Designing a minibinder for a Halobacillus VOC domain-containing protein

The site on this VOC domain-containing protein from Halobacillus posed a mixed chemical problem: a helical minibinder had to cover hydrophobic side chains on several strands and a helix, while accommodating the charges and backbone groups among them.

Target sequence: MKVHHLGVPVEELTSSVDIYERLGFQVVKRFTLGEEKIAFMEKNEWLVELIESPDSLQGHICLEVKDASEIPAEAVWIEGPFRMDDWSSSFYQLGEEVIEWLIVEETKRG

Starting binder: MKKISEMSSEEMFEYLKDNIKEAKEEKGSIKGLFLIQKTIHELVYFAAKKGSEKEVQELFDDLLQ

Predicted starting complex, target first:
Amino acid sequence: MKVHHLGVPVEELTSSVDIYERLGFQVVKRFTLGEEKIAFMEKNEWLVELIESPDSLQGHICLEVKDASEIPAEAVWIEGPFRMDDWSSSFYQLGEEVIEWLIVEETKRG
Amino acid sequence: MKKISEMSSEEMFEYLKDNIKEAKEEKGSIKGLFLIQKTIHELVYFAAKKGSEKEVQELFDDLLQ
Repeated sequence: MKVHHLGVPVEELTSSVDIYERLGFQVVKRFTLGEEKIAFMEKNEWLVELIESPDSLQGHICLEVKDASEIPAEAVWIEGPFRMDDWSSSFYQLGEEVIEWLIVEETKRG
Repeated sequence: MKKISEMSSEEMFEYLKDNIKEAKEEKGSIKGLFLIQKTIHELVYFAAKKGSEKEVQELFDDLLQ
């Protein structure tokens, strides 16, 4: 089981990025996806996804899997898929926790 | 249960140290990952509201080793 990132909801992305940068994180990617403003922050080997959303979000973790068959059968789909670069991911409820399962794909045109 | 917003700076520093210790004891588990995520969120609050830069940097370095 491989960790891709930790998802942390924030009230205001720009101020949160500033705080993380003062703590030694670097912005490695920043974009908008639908109504969400997102920044990926990296320090050492840790990747933290900061998410500003108009809706209240629960924090999550993102785990890499080879394909959908590795997702536990008891996990309940919430939302997705979302596609970023060479990956796609979806969010699931597993017990009281939110887990994003990410499938790493090669990016191909057509 | 005492909320982090009600803690003194000293109380919150010790609370965060304890959370980091627990997260490291759960290394390699889903539980440990959620403890790390929670602790990062609370460290950012500590950095914004209560803690000194030195205290915050010490805790982050410990957590992310």

Every structure and effect on binding was a computational prediction, not a measurement. Each variant was built on the best design so far, the parent, and its edits were carried forward only if it did better. Edited residues belong to the binder, and the residues they touched belong to the target.

Variant 1. I30R, F34H and I40K replaced residues lying against target L63, I61 and Y20, respectively. Predicted affinity fell sharply, and the binder could not be placed reliably. Polar and charged groups probably suited these greasy surfaces poorly, though no edit was isolated.

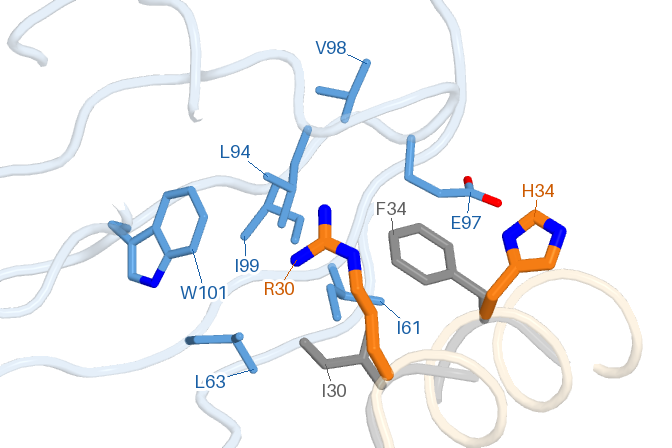
I30R and F34H on the parent's pose near target I61, L63 and I99, with old side chains gray, new ones orange and target residues blue. Dashes in these pictures mark polar contacts in a single prediction; the description keeps to bonds found in a majority of the models.

Variant 2. L33T shortened a leucine touching target V3, W46 and I61, while Q37W replaced a glutamine hydrogen-bonded to the G7 backbone. Against the parent, modelled affinity was similar. Threonine lost W46, whereas tryptophan added G59, I61 and a bond to the H60 backbone, so loss and gain may have cancelled.

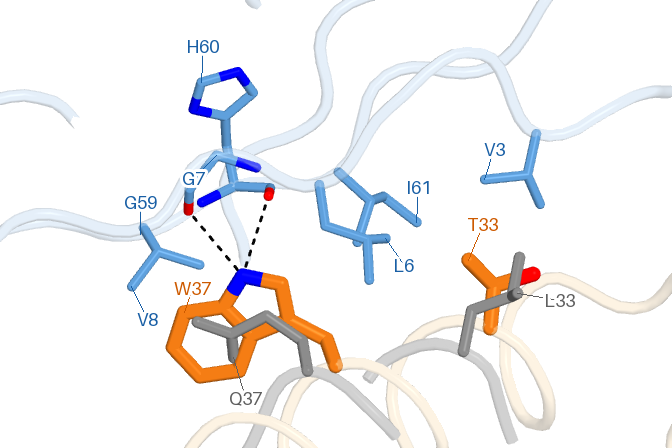
L33T and Q37W near target V3, G7, H60 and I61.

Variant 3. I30M changed an isoleucine nestled against target M1, L63 and I99. This edit lowered predicted affinity. Methionine lost M1, and binder L33 and F34 also shed contacts, suggesting that isoleucine's shape helped seat the helix.

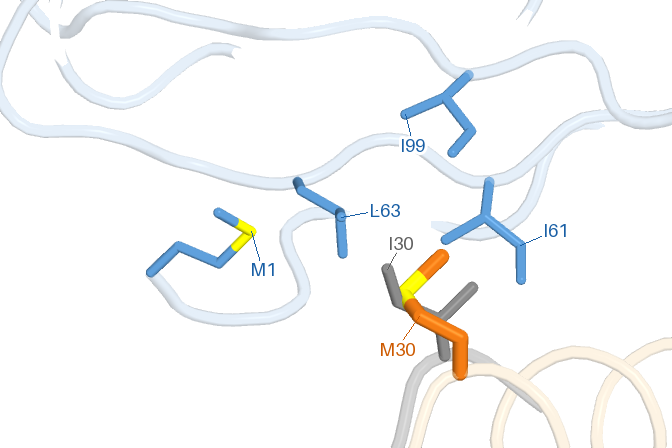
I30M beside target M1, L63 and I99.

Variant 4. I30V trimmed that same isoleucine, and I36F enlarged a residue touching target W46. With both included, the binder was expected to underperform the parent. No dependable pose emerged to explain why.

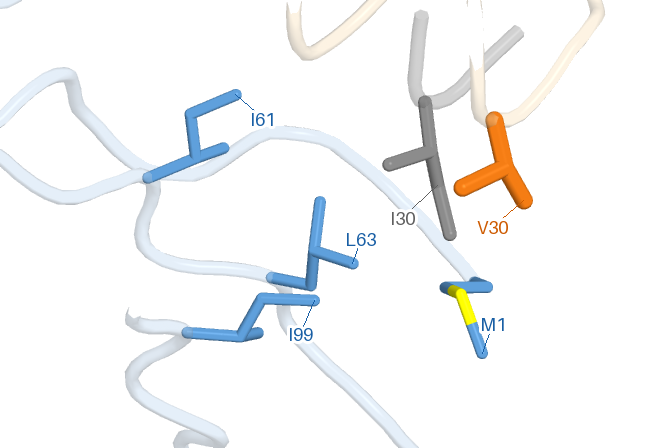
I30V beside target M1, L63 and I99.

Variant 5. I40K altered the contact with target Y20, and L64M altered those with F25, K43 and W46. Predicted affinity dropped steeply, leaving the binding geometry uncertain. I40K had also appeared in variant 1, making a buried charge a plausible cause.

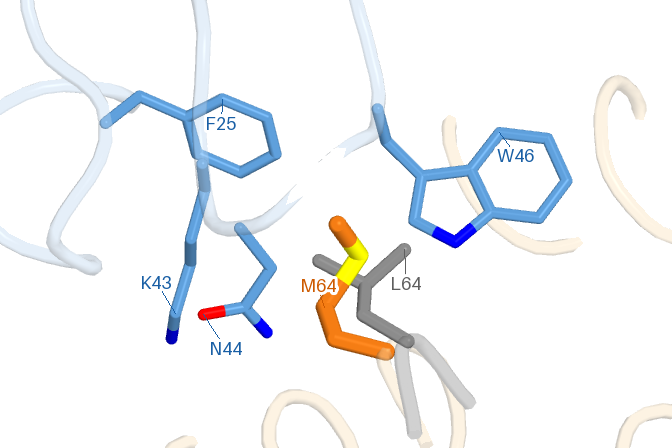
L64M on the parent's pose near target F25, K43 and W46.

Variant 6. A47Y enlarged an alanine that touched target L23. Modelled affinity was higher than the parent's. Tyrosine kept L23, reached I19 and hydrogen-bonded to R22, so its ring and polar tip apparently matched this partly greasy, partly polar helix. This variant became the parent.

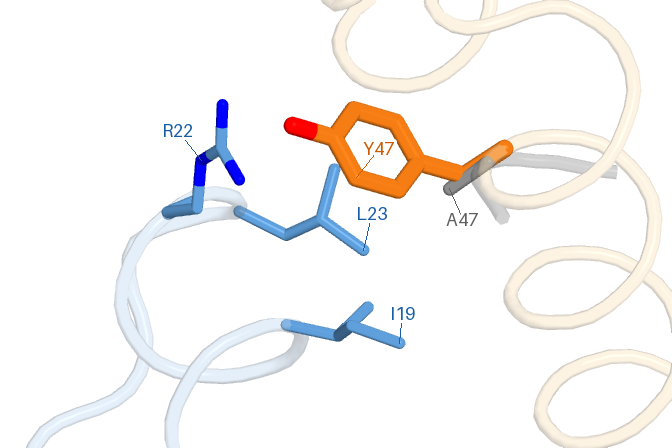
A47Y beside target I19, R22 and L23.

Variant 7. Q37L replaced the glutamine contacting target L6, G7 and V8, while E53Q neutralized a glutamate that grazed R22. Together they raised predicted affinity. Leucine gave up the G7 bond and settled against G59 and H60, and the new glutamine lay against R22 and bonded to its backbone. Either could have supplied the gain, and both were kept.

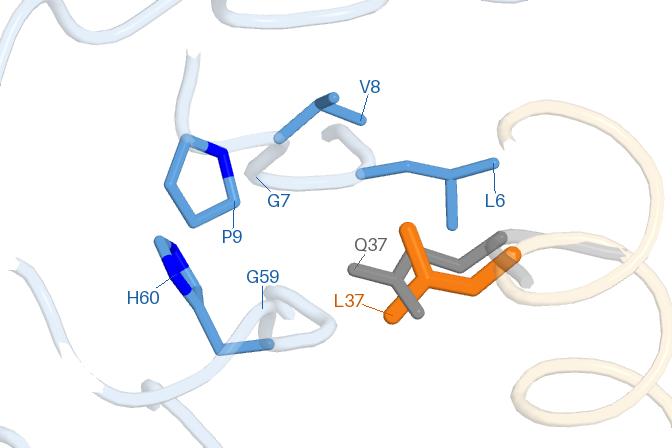
Q37L among target L6, G7, G59 and H60.

Variant 8. Q57L replaced a glutamine bonded to the target's R22 backbone, and L64I reshaped the leucine against F25, K43 and W46. With these edits, the binder was expected to bind less well than the parent. The R22 bond and F25 contact both disappeared, and either loss might have mattered.

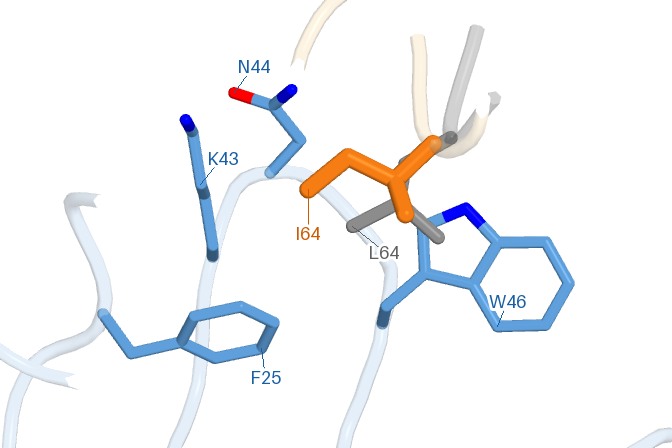
L64I near target F25, K43 and W46.

Variant 9. L33A cut back a leucine touching target M1, V3, W46 and I61. Predicted affinity went down. Alanine reached only I61, probably leaving a hydrophobic hollow underfilled.

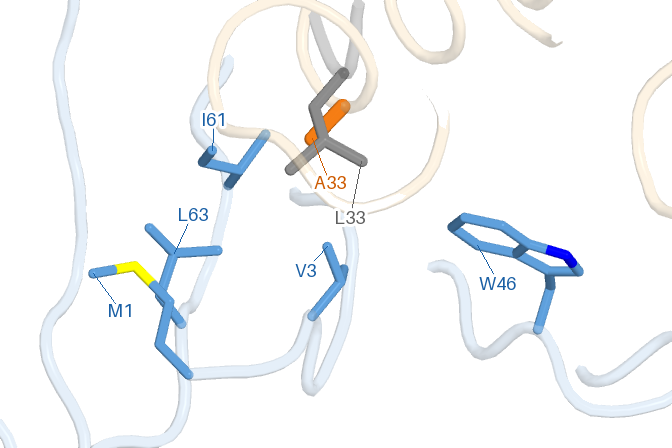
L33A near target M1, V3, W46 and I61.

Variant 10. S29Y changed a loop serine skimming target M1, I40M the residue on Y20, and F60Y the ring on L23 and F25. Relative to the parent, computed affinity was lower. The tyrosines hydrogen-bonded to the V3 backbone and Y20, and methionine moved to L6 and V48. Binder L33, Y47 and Q53 lost contacts, however, perhaps outweighing those additions.

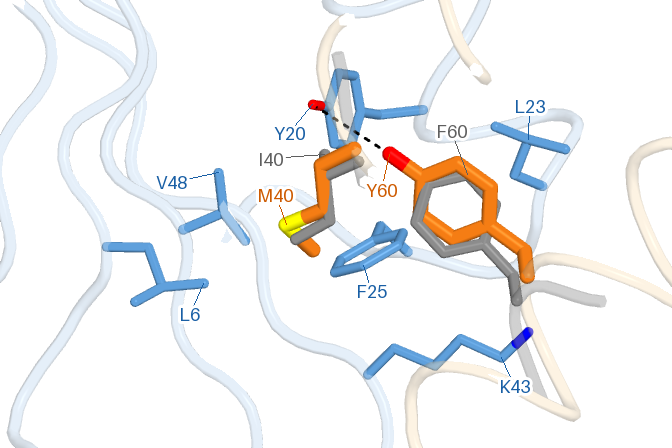
F60Y and I40M near target L6, Y20, F25 and V48.

Variant 11. L33F enlarged the leucine in the target's V3 and W46 hollow, and V44T added a hydroxyl to a residue touching Y20. The pair lowered predicted affinity. Phenylalanine gained L63 but lost M1 and W46, while threonine added I19. An ill-fitting ring or a partly buried hydroxyl could have been responsible.

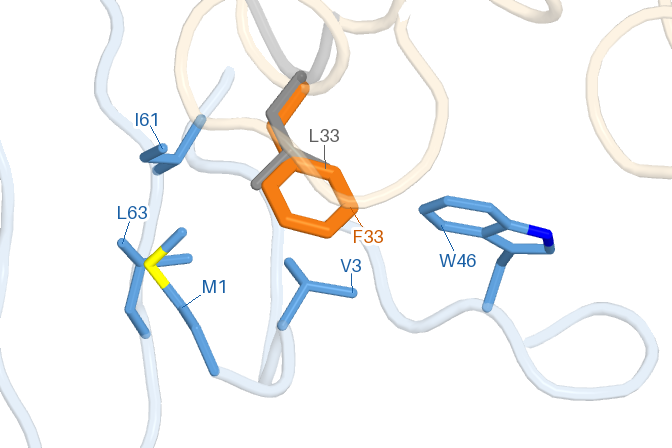
L33F among target V3, W46, I61 and L63.

Variant 12. I30V, F34Y and I36Y changed residues resting on target L63, I61 and W46, respectively. Carrying all three, the binder was predicted to fall far behind the parent. Without a trustworthy pose, the cause remained unresolved.

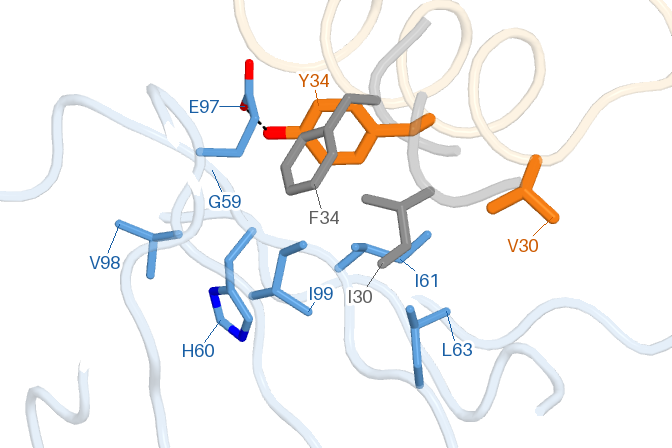
F34Y and I30V near target H60, I61, L63 and E97.

Variant 13. L33A again shortened the leucine on target W46, now alongside E58K, at a position without a steady partner, and F60M, replacing the ring on L23 and F25. Predicted affinity stayed about the same. Alanine touched only I61, lysine found no lasting contact, and methionine met F25 and K43. Since L33A alone had been unfavorable, the other edits probably compensated, but the parent stayed.

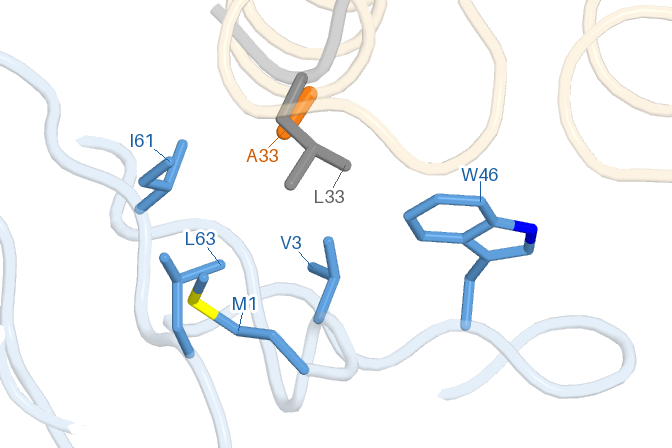
L33A beside target V3, W46 and I61.

Variant 14. I30V trimmed the residue on target L63 and I99, while Y47W replaced the tyrosine on I19, R22 and L23. Modelled affinity was far below the parent's, and no reliable placement was found. Every variant containing I30V had lost its pose, casting suspicion on an edit never tested alone.

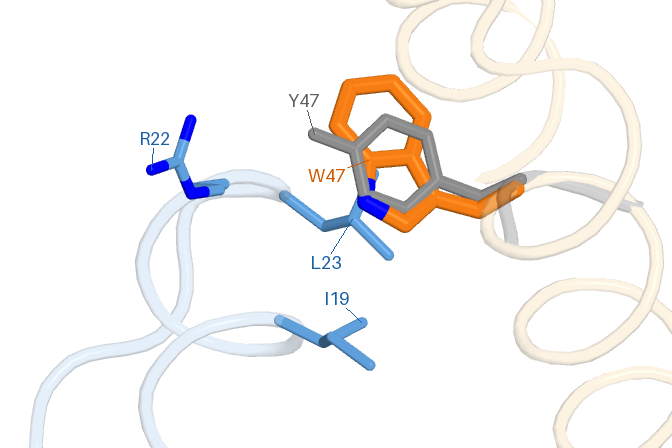
Y47W on the parent's pose beside target I19, R22 and L23.

Variant 15. I36V shortened the residue on target W46, H41R replaced a histidine without steady contacts, and F60M changed the ring on L23 and F25. These edits raised predicted affinity greatly. Valine retained W46, methionine met F25 and K43, and arginine lay across V8 and P9 while bonding to the backbone of target L57. Binder L37 also gained target L6. Arginine's reach plausibly helped, although the gain belonged to the combination, and all three edits entered the parent.

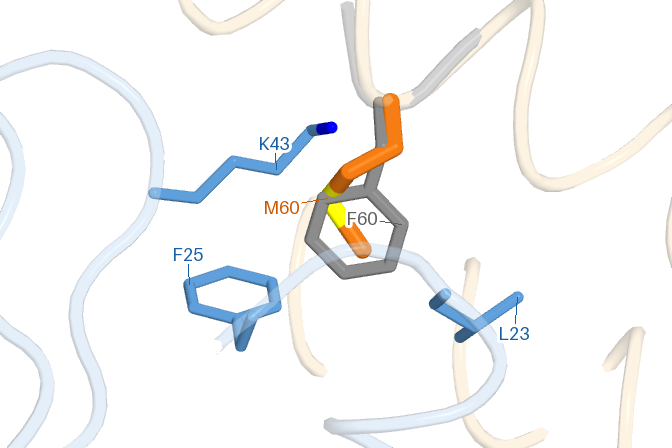
F60M beside target L23, F25 and K43.

Variant 16. F34Y altered the ring on target H60, I61, E97 and I99, V44T the valine on Y20, and Q53K the glutamine bonded to R22. With this set, the binder was expected to trail the parent. Tyrosine retained only E97, threonine added I19, and lysine lost R22. Hydroxyl burial or repulsion between positive charges might have contributed.

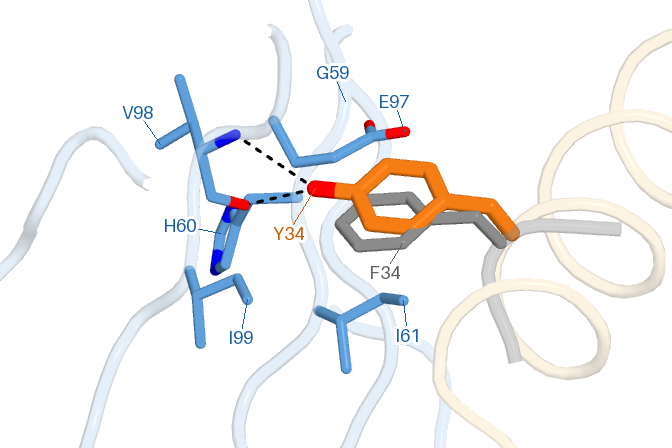
F34Y near target H60, I61, E97 and I99.

Variant 17. Q57V replaced a glutamine resting on target L23. Predicted affinity was essentially unchanged. Valine only brushed R22 and L23, and binder Q53 lost target R22, but binder V44 gained target L23, possibly balancing the losses.

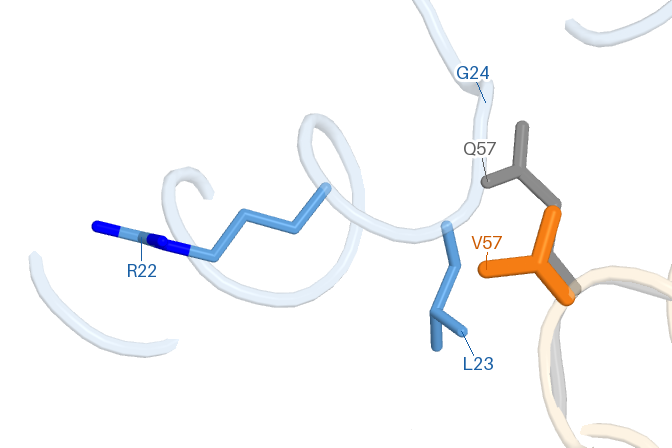
Q57V near target R22, L23 and G24.

Variant 18. R41L replaced the arginine spanning target V8, P9 and L57. Computed affinity was lower than the parent's. Leucine kept only V8, supporting the idea that arginine's length and hydrogen bonding mattered.

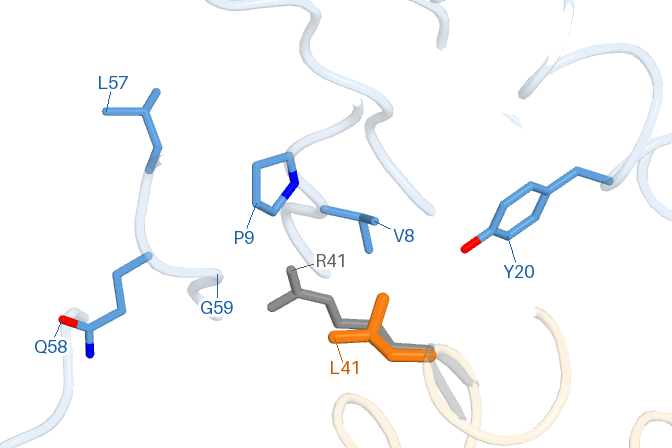
R41L near target V8, P9 and L57.

Variant 19. I30L changed the residue on target M1, L63 and I99, R41I that same arginine, and L64W the leucine on F25, K43 and W46. The combination lowered predicted affinity severely. The new side chains kept only I99, V8 and W46, respectively, suggesting that hydrophobicity could not substitute for shape and hydrogen bonds.

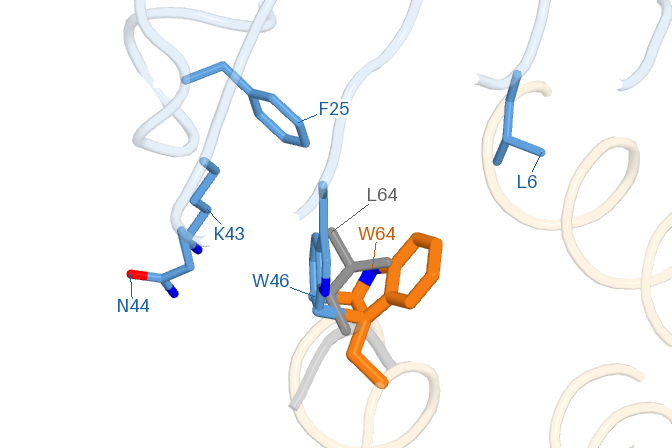
L64W near target F25, K43 and W46.

The best design was variant 15, carrying I36V, Q37L, H41R, A47Y, E53Q and F60M. It was predicted to bind far better than the starting design, with a confidently modelled interface.

Final binder: MKKISEMSSEEMFEYLKDNIKEAKEEKGSIKGLFLVLKTIRELVYFYAKKGSQKEVQELMDDLLQ

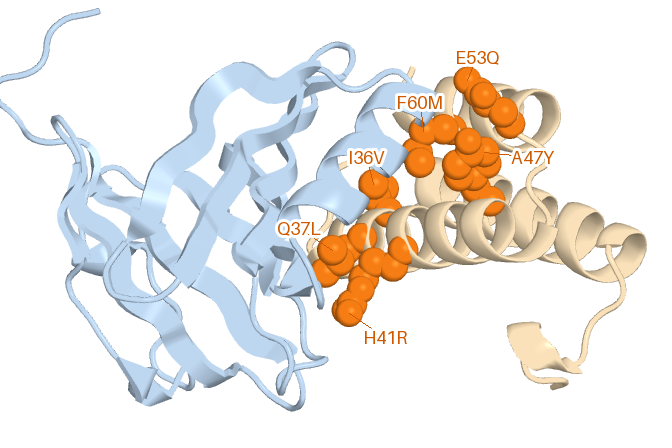
The final complex, with the target pale blue, the binder pale orange and side chains that differ from the start as orange spheres.

The predictions favored a closely fitted hydrophobic core on the binder's second helix: I30 against target M1, L63 and I99, L33 against V3 and W46, and F34 against H60 and I61. Aliphatic side chains at binder positions 36, 37, 40 and 44 continued that surface. Beyond it, they favored residues combining packing with polar groups: R41 reaching the target's L57 backbone, and Y47 and Q53 beside target R22. On the third helix, binder V56, M60 and L64 covered target L23, F25 and W46, while binder D61 formed a salt bridge with target K43.

Single edits argued against methionine at binder position 30, alanine at 33 and leucine at 41. Combined edits warned, less specifically, against other replacements of I30, polar rings at 34, lysine at 40, aromatics at 36, threonine at 44 and reshaping L64.